# Pairing a minibinder with the edge of a cupin domain

An exposed strand edge poses a mixed chemical problem. Its backbone offers hydrogen bonds that water already satisfies, and here it is flanked by both greasy leucines and flexible, positively charged side chains. The target is a cupin domain-containing protein from an unclassified Roseovarius, possibly just one domain of it, and the binder is a 63-residue minibinder. All structures and binding effects here are computed; none has been measured.

Target sequence: MPADERPCVVRAGRRRKLSYSGLTSTDYMGFEDHLLSASLDGQLALGMSTYQPGGNSGDELYTHTGEEAGLVIKGQIDLHLDGKVFRLGTGDSFSFAANLPHRYSNPGDSEAQIVWANTPVNLRR

Starting binder: SRRLVEVLELDGSGRVVIELPEVILVVEYDPSLRRRVIRIEGYEIVIEYDPDSGKTYAYVYKL

Predicted starting complex, target first:
């Protein structure tokens, strides 16, 4: 789709859920993704992940091409990255080469949220 | 009864991203199988090799 014809706004009540056929109930707990970008036709995906207490993006580390960056907008998140664990609070940000193995978990007792961006567009788990 | 809403030609990578009005499905499949049915989010995804064209298609049905 030509860039001047792509949708450009997503209202908060109309975000599309990202659903992954490769995840099983044993692979994730208390985790939900929504796409914030208006389309997948560009070079950047913006998303929001919500983690219930003890929730995670899966037990296995994953990789993808490009870069991932983000911001913790609510609660606490453990970023597991390349063999290290970074405990992040609200307002903390991160960026990394996405070919480094990574995953996220909520170590806290309340809901956590991050906003993240990937370039190029990758919807991997 | 189910309703066909989309047909996609697959590239054999084992992953297809299906954009629907309220959900985006990231569907993984085994490209060596001639036919597979995946049910997710109230959709049924039939992935099938067509020997006439030599291509694999995803048929997306709303349940």
């Amino acid at each position: 789709m030509p860039a001047d014809e792509r949708p450009c706004v997503v209202r908060a009540g109309r975000r599309r859920k990202l659903s992954y056929s490769g995840l099983t109930s044993t692979d994730y707990m208390g985790f939900e993704d929504h796409l914030l970008s208006a389309s997948l036709d560009g070079q950047l995906a913006l998303g929001m992940s919500t983690y219930q207490p003890g929730g995670n993006s899966g037990d296995e580390l994953y990789t993808h091409t490009g870069e991932e960056a983000g911001l913790v907008i609510k609660g606490q998140i453990d970023l597991h990255l390349d063999g290290k664990v970074f405990r992040l609070g609200t307002g903390d940000s991160f960026s990394f080469a996405a070919n480094l193995p990574h995953r996220y978990s909520n170590p806290g007792d309340s809901e956590a949220q991050i906003v993240w961006a990937n370039t190029p567009v990758n919807l991997r788990r | 009864s189910r309703r066909l809403v989309e047909v996609l030609e697959l590239d054999g990578s084992g992953r297809v991203v299906i954009e629907l009005p309220e959900v985006i499905l990231v569907v993984e499949y085994d490209p060596s199988l001639r036919r597979r049915v995946i049910r997710i989010e109230g959709y049924e995804i039939v992935i099938e090799y067509d020997p006439d064209s030599g291509k694999t298609y995803a048929y997306v049905y709303k349940l």

In the starting model, the binder's third strand runs alongside the target's, with Ile24 and Val26 making backbone hydrogen bonds to target Lys17, Ser19 and Ser21. Each design is made from the baseline, the best binder so far. Residues belong to the binder unless identified as the target's.

## The flanking strands

The first design has lysine in place of Arg15, aspartate in place of Glu19 and phenylalanine in place of Ile24. Arg15 lies against the like-charged target Arg124, Glu19 forms a salt bridge with target Arg16, and Ile24 nestles among target Arg16, Leu18, Leu35 and Leu40. The design is predicted to bind more weakly. Lys15 hydrogen-bonds to the backbone of target Leu123, while Asp19 and Phe24 keep their predecessors' partners. The ring may fit less comfortably, but the contacts offer no clear explanation.

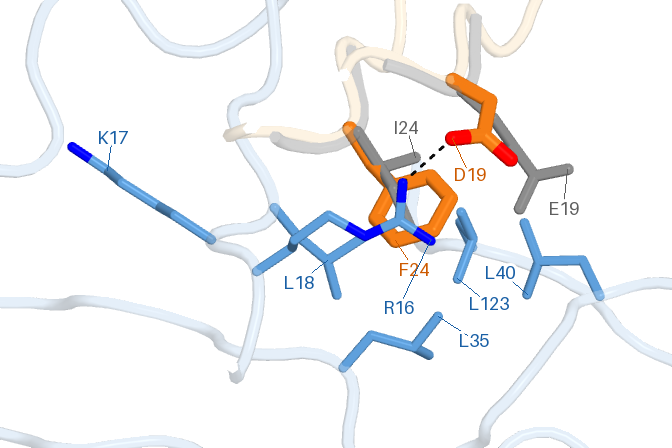
Phenylalanine in place of Ile24 and aspartate in place of Glu19 near target Arg16, Leu18, Leu35 and Leu40, with old side chains gray, new ones orange and target residues blue. Only one of the repeated predictions is pictured each time, with dashes for its possible hydrogen bonds; the text goes by what most predictions agree on, which may be fewer bonds.

Next come proline in place of Val17, glutamate in place of Leu20 and histidine in place of Ile40. Val17 and Leu20, on the second strand, only graze the target, while Ile40, on the fourth, rests on target Ser19 and Ser21. This combination is predicted to bind worse. Pro17 gains packing and His40 hydrogen-bonds to target Ser19, but Val27 leaves target Ser21 and Glu41 loses its salt bridge to target Lys17. Those losses may outweigh the gains.

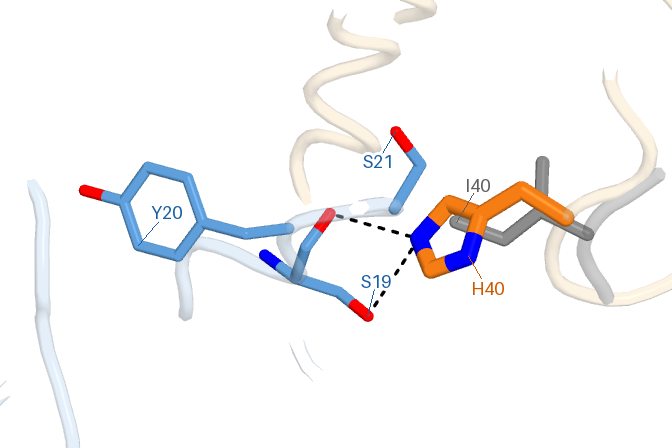
Histidine in place of Ile40 beside target Ser19, Tyr20 and Ser21, with the old binder laid onto the new pose.

Proline in place of Glu19 and aspartate in place of both Ile40 and Gly42 alter the partner of target Arg16, the cover over the target serines, and a loop residue with no steady contact. The result is predicted to bind more weakly. Pro19 touches target Leu40, but neither aspartate engages appreciably. The salt bridges to target Arg16 and Lys17 both disappear, a plausible cost on this basic surface.

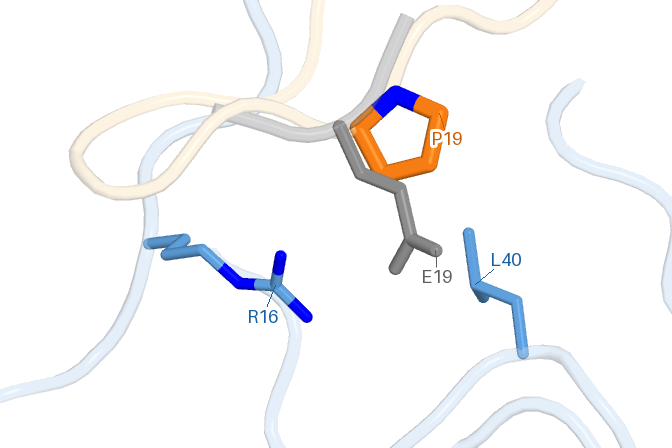
Proline in place of Glu19 near target Arg16 and Leu40.

## Along the pairing strand

Aspartate in place of Glu28 shortens a residue whose backbone hydrogen-bonds to target Ser21. The design is predicted to bind about as well, so the baseline stands. The bond survives, presumably because it does not depend on side-chain length.

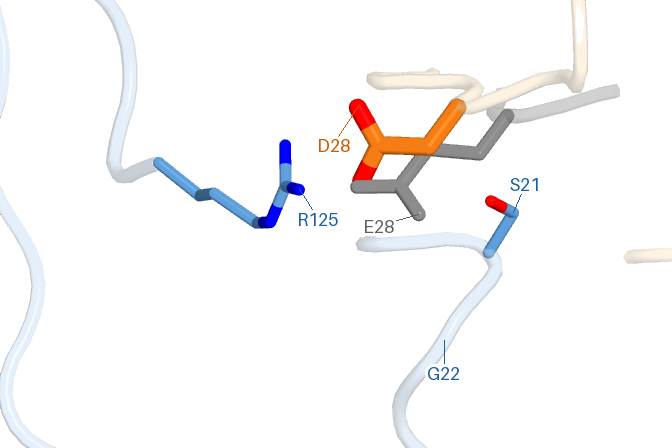
Aspartate in place of Glu28 near target Ser21, Gly22 and Arg125.

Leu25 only brushes target Ser19. With arginine in place of Leu25, the binder is predicted to bind far more weakly, and the model cannot place it reliably. There are no contacts to interpret, though the leucine may support the binder's own fold.

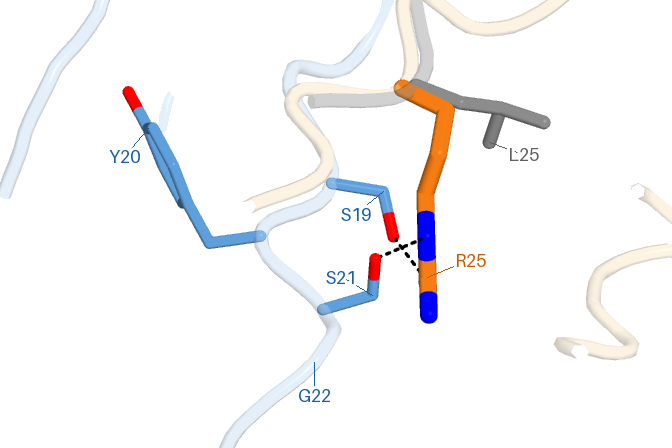
Arginine in place of Leu25 near target Ser19, Tyr20 and Ser21.

Threonine in place of Ile24 puts a smaller, polar side chain where isoleucine meets the target's leucine cluster. This design is predicted to bind much worse, with no trustworthy pose. Threonine is also branched at the beta carbon, so branching alone seems insufficient without the nonpolar bulk.

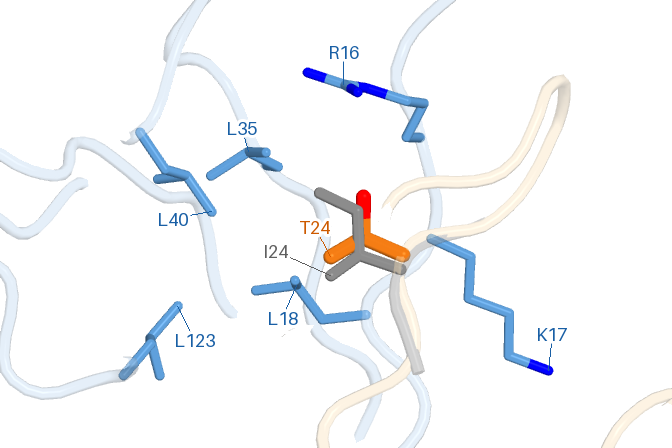
Threonine in place of Ile24 near target Leu18, Leu35 and Leu40.

## Around target Tyr20

Methionine in place of Ile40 changes the side chain lying over target Ser19 and Ser21. The design is predicted to bind more tightly and becomes the baseline. Met40 keeps both serines and adds target Tyr20, although Val27 slips off target Ser21. The longer, flexible chain probably follows this surface more closely.

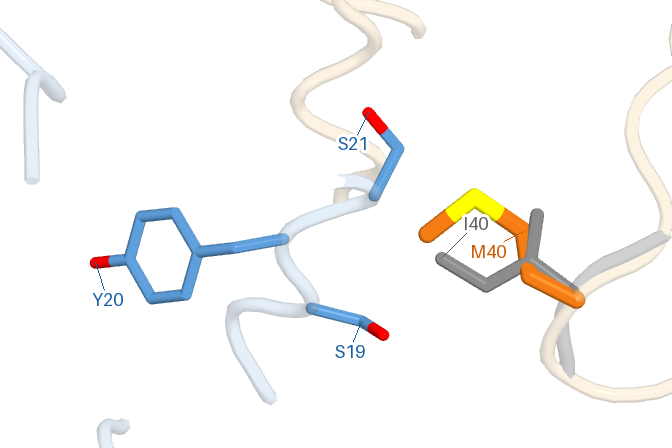
Methionine in place of Ile40 beside target Ser19, Tyr20 and Ser21.

Onto that baseline go isoleucine in place of Val26, histidine in place of Glu28 and lysine in place of Met40. Val26 touches target Tyr20 and Leu123, Glu28 bonds to target Ser21, and Met40 spans target Ser19 to Ser21. Predicted binding is essentially unchanged, and the set is not kept. Ile26 adds target Leu18 and His28 reaches target Gly22 and Leu23, while Lys40 trades packing for a hydrogen bond to the backbone of target Tyr20. Gains and losses may cancel.

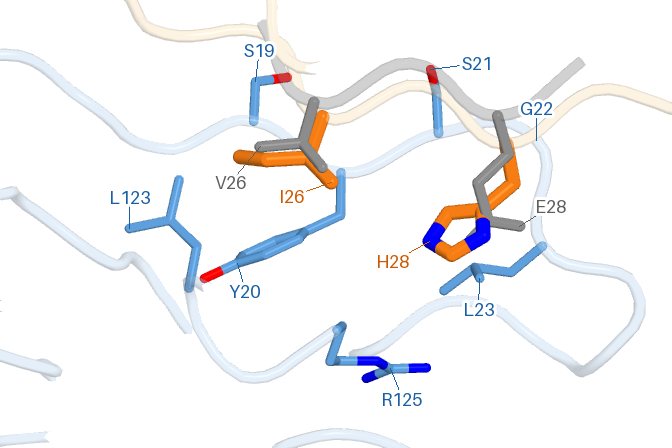
Isoleucine in place of Val26 and histidine in place of Glu28 near target Tyr20, Gly22, Leu23 and Leu123.

## The hairpin beside target Arg16 and Lys17

Another design has arginine in place of Glu19, alanine in place of Val23 and phenylalanine in place of Leu25. Glu19 now contacts target Arg16 and Leu40, Val23 leans on target Lys17, and Leu25 skims target Ser19. The variant is predicted to bind far worse. Arg19 pairs with target Asp41 and Phe25 meets target Ser19, but Ala23 hardly reaches the target, Ile24 loses target Leu40, and Glu41 loses its hydrogen bond to target Ser19. The new salt bridge apparently cannot compensate.

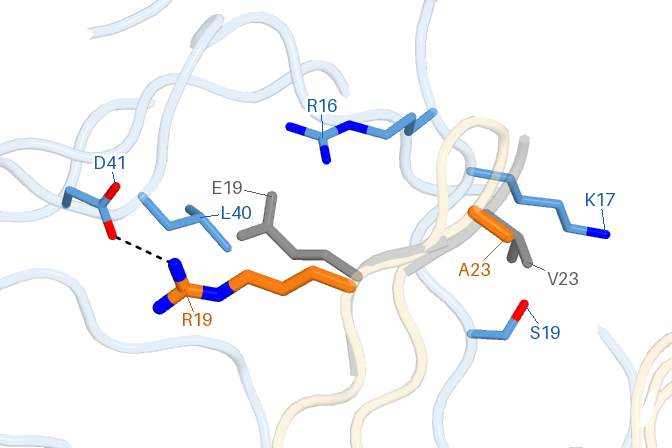
Arginine in place of Glu19 and alanine in place of Val23 near target Arg16, Lys17 and Asp41.

Glutamine in place of Glu19, aspartate in place of Pro21 and tyrosine in place of Ile24 all involve target Arg16, which Glu19 pairs with, Pro21 grazes and Ile24 touches alongside the leucines. Together they give a design predicted to bind much more weakly. New backbone hydrogen bonds form around the turn and Tyr24 retains the old neighbors, but the salt bridge is gone. That loss and a bulky, polar-tipped ring among leucines are both plausible causes.

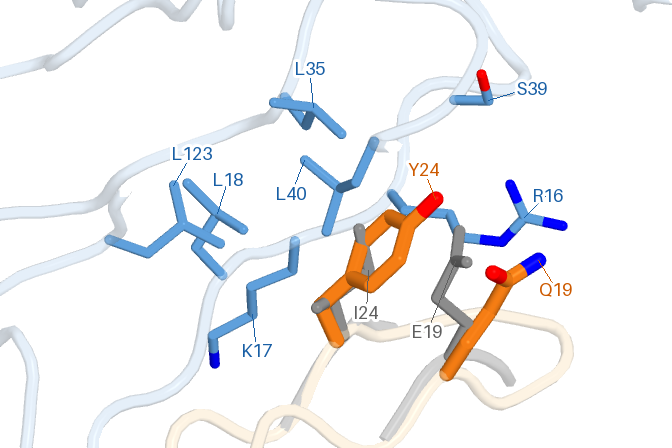
Tyrosine in place of Ile24 and glutamine in place of Glu19 near target Arg16, Leu18, Leu35 and Leu40.

## The middle of the strand pair and its neighbors

Alanine in place of Glu22 comes with aspartate in place of Leu25 and methionine in place of Val26. Glu22 and Leu25 scarcely meet the target, whereas Val26 sits against target Tyr20 and Leu123. This binder is predicted to bind far worse, and its placement is uncertain. Aspartate is a poor strand former and may unsettle the sheet, but its effect is not isolated.

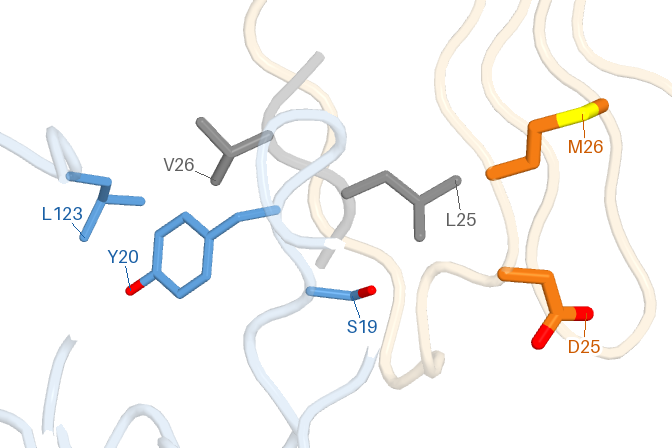
Methionine in place of Val26 and aspartate in place of Leu25 near target Ser19, Tyr20 and Leu123, with the variant laid onto the earlier design's pose.

Isoleucine in place of Val26, now alone, adds one carbon to the side chain facing target Tyr20 and Leu123. The design is predicted to bind better, and Ile26 joins Met40 in the baseline. It keeps the backbone pairing and also reaches target Leu18, though Ile24 loses touch with target Leu40. The extra carbon likely fills space that valine leaves open.

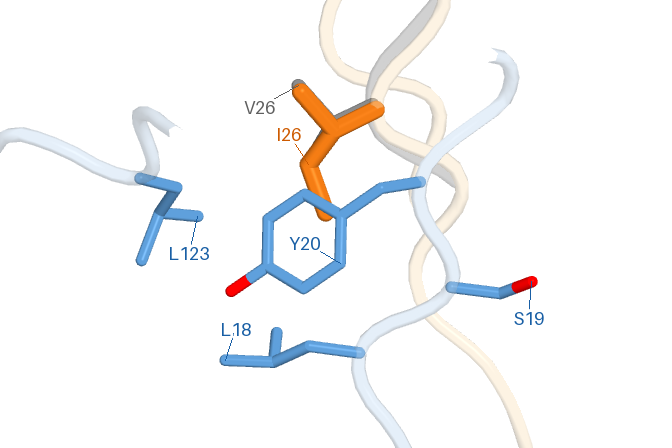
Isoleucine in place of Val26 near target Leu18, Tyr20 and Leu123.

The following design carries aspartate in place of Glu19, isoleucine in place of Val23 and arginine in place of Glu28, whose main partners are target Arg16, Lys17 and Ser21, respectively. It is predicted to bind more tightly, and all three substitutions are carried forward. Those partners remain, Arg28 adds a hydrogen bond to the backbone of target Arg125, the Leu20 backbone bonds to target Arg16, and Ile24 regains target Leu40. Better anchoring at both ends of the strand may explain the gain, though no single substitution can claim it.

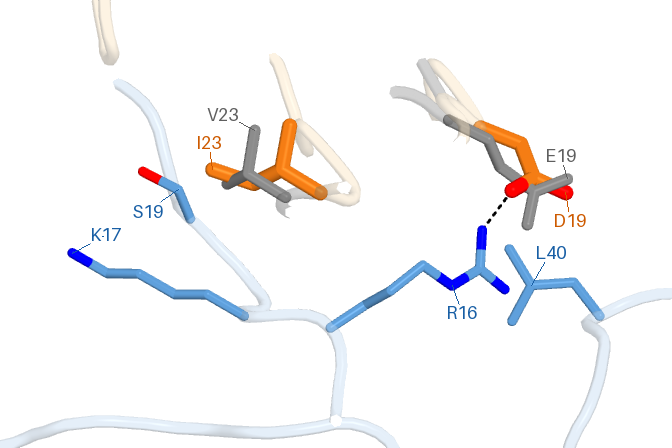
Aspartate in place of Glu19 and isoleucine in place of Val23 near target Arg16, Lys17 and Leu40.

Glutamine in place of Ile24 brings an amide to the position packed against target Arg16 and the leucine cluster. The outcome is a design predicted to bind far more weakly, without a dependable pose. Leucine side chains offer an amide no hydrogen bonds, so burying it is probably costly.

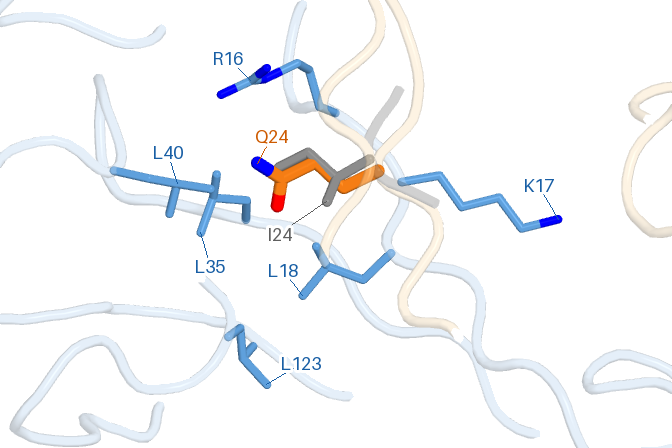
Glutamine in place of Ile24 near target Arg16, Leu18, Leu35 and Leu40.

Arginine in place of Ile23 is combined with phenylalanine in place of both Ile26 and Arg28. Ile23 contacts target Lys17, Ile26 target Leu18, Tyr20 and Leu123, and Arg28 target Ser21 and Arg125. The trio is predicted to bind much worse. Arg23 makes only glancing contact, Phe26 misses target Leu18, and Phe28 lies against target Arg125 without the hydrogen bond. Charge repulsion at position 23 and poor fit at 26 could both contribute.

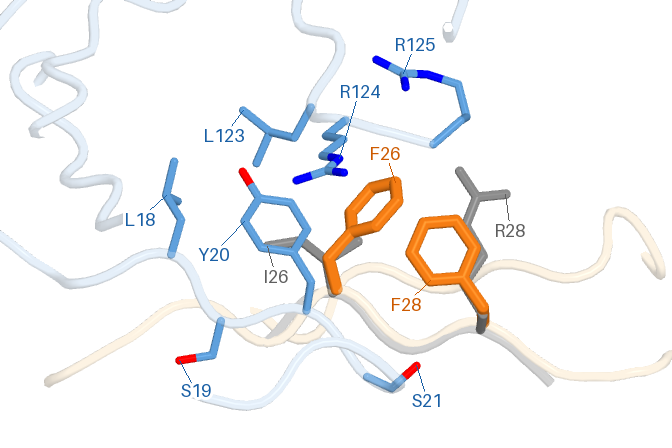
Phenylalanine in place of Ile26 and of Arg28 near target Leu18, Tyr20, Leu123 and Arg125.

Valine in place of both Pro21 and Ile26 accompanies glutamine in place of Glu41. Pro21 grazes target Arg16, Ile26 reaches target Leu18, and Glu41 engages target Lys17 and Ser19. This version is predicted to bind much more weakly. Val21 remains peripheral, Val26 falls short of target Leu18, and Gln41 holds target Ser19 but forms no salt bridge. The two losses probably add up.

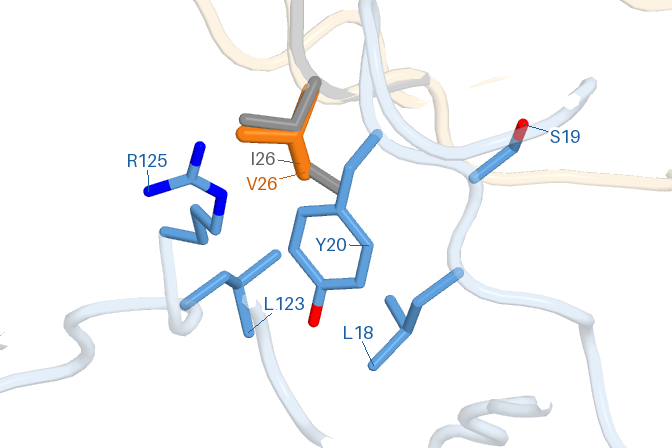
Valine in place of Ile26 near target Leu18, Tyr20 and Leu123.

## The two faces of the target strand

Arginine in place of Met40 puts a charge where methionine covers target Ser19, Tyr20 and Ser21. The design is predicted to bind worse. Arg40 rests only on target Ser21, suggesting that length helps only when the side chain lies along the strand.

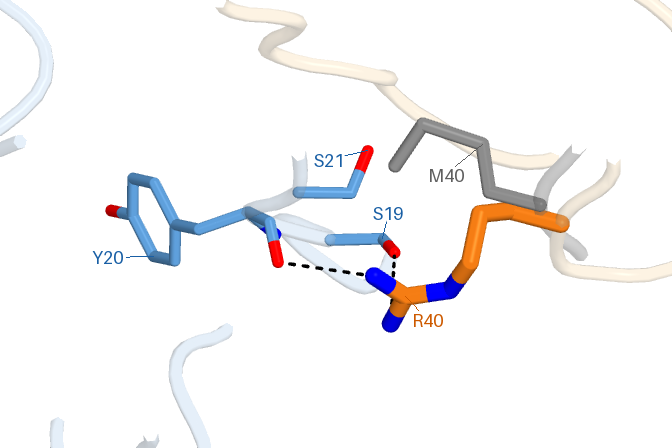
Arginine in place of Met40 beside target Ser19, Tyr20 and Ser21.

On the opposite face, lysine in place of Ile24 changes the residue seated among target Leu18, Leu35 and Leu40. The binder is predicted to bind far worse, and no reliable pose emerges. A positive charge is likely unwelcome both among the leucines and beside target Arg16.

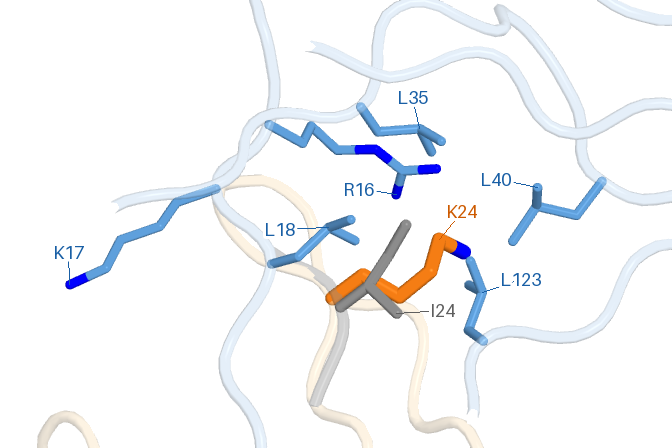
Lysine in place of Ile24 near target Arg16, Leu18, Leu35 and Leu40.

A further design has aspartate in place of Glu22, phenylalanine in place of Arg28 and lysine in place of Met40. Glu22 skims target Arg16 and Lys17, Arg28 bonds to target Ser21 and Arg125, and Met40 covers target Ser19 to Ser21. It is predicted to bind more weakly. Asp22 stays marginal, Phe28 exchanges target Arg125 for target Gly22 and Leu23, and Lys40 bonds to the backbone of target Tyr20. These contacts seem not to repay the lost arginine bond and methionine packing.

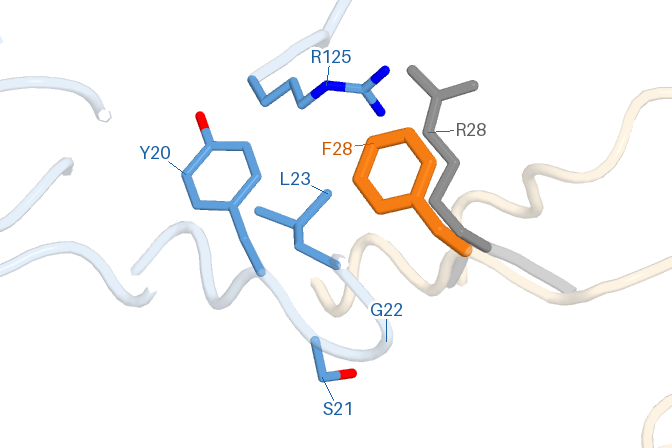
Phenylalanine in place of Arg28 near target Ser21, Gly22, Leu23 and Arg125.

## The whole interface

The best design carries Asp19, Ile23, Ile26, Arg28 and Met40. It is predicted to bind far more tightly than the starting binder, with a confidently modelled interface.

Final binder: SRRLVEVLELDGSGRVVIDLPEIILIVRYDPSLRRRVIRMEGYEIVIEYDPDSGKTYAYVYKL

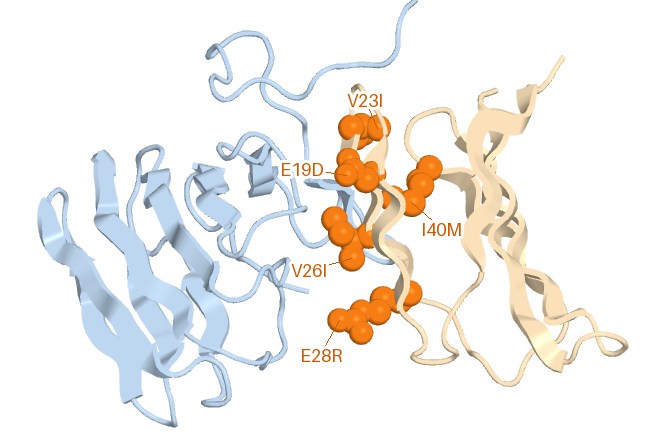
The final complex, with the target pale blue, the binder pale orange and side chains that differ from the start as orange spheres.

The predictions favor a strand paired with target Lys17, Ser19 and Ser21, with isoleucines at positions 24 and 26 covering the target's leucines and Tyr20. On the other face, they prefer flexible, nonpolar methionine at 40. Around this core, they favor acids at 19 and 41 for target Arg16 and Lys17, a branched nonpolar residue at 23, and arginine at 28, although these preferences come from combined substitutions.

The clearest thing to avoid is a polar or charged residue at 24. Aromatic rings at 24 or 26 appear only in designs predicted to bind worse, always alongside other changes, and no design with a charge at 40 improves on its baseline. Leu25 is best kept as well: it hardly touches the target, yet every design that replaces it is predicted to bind far more weakly.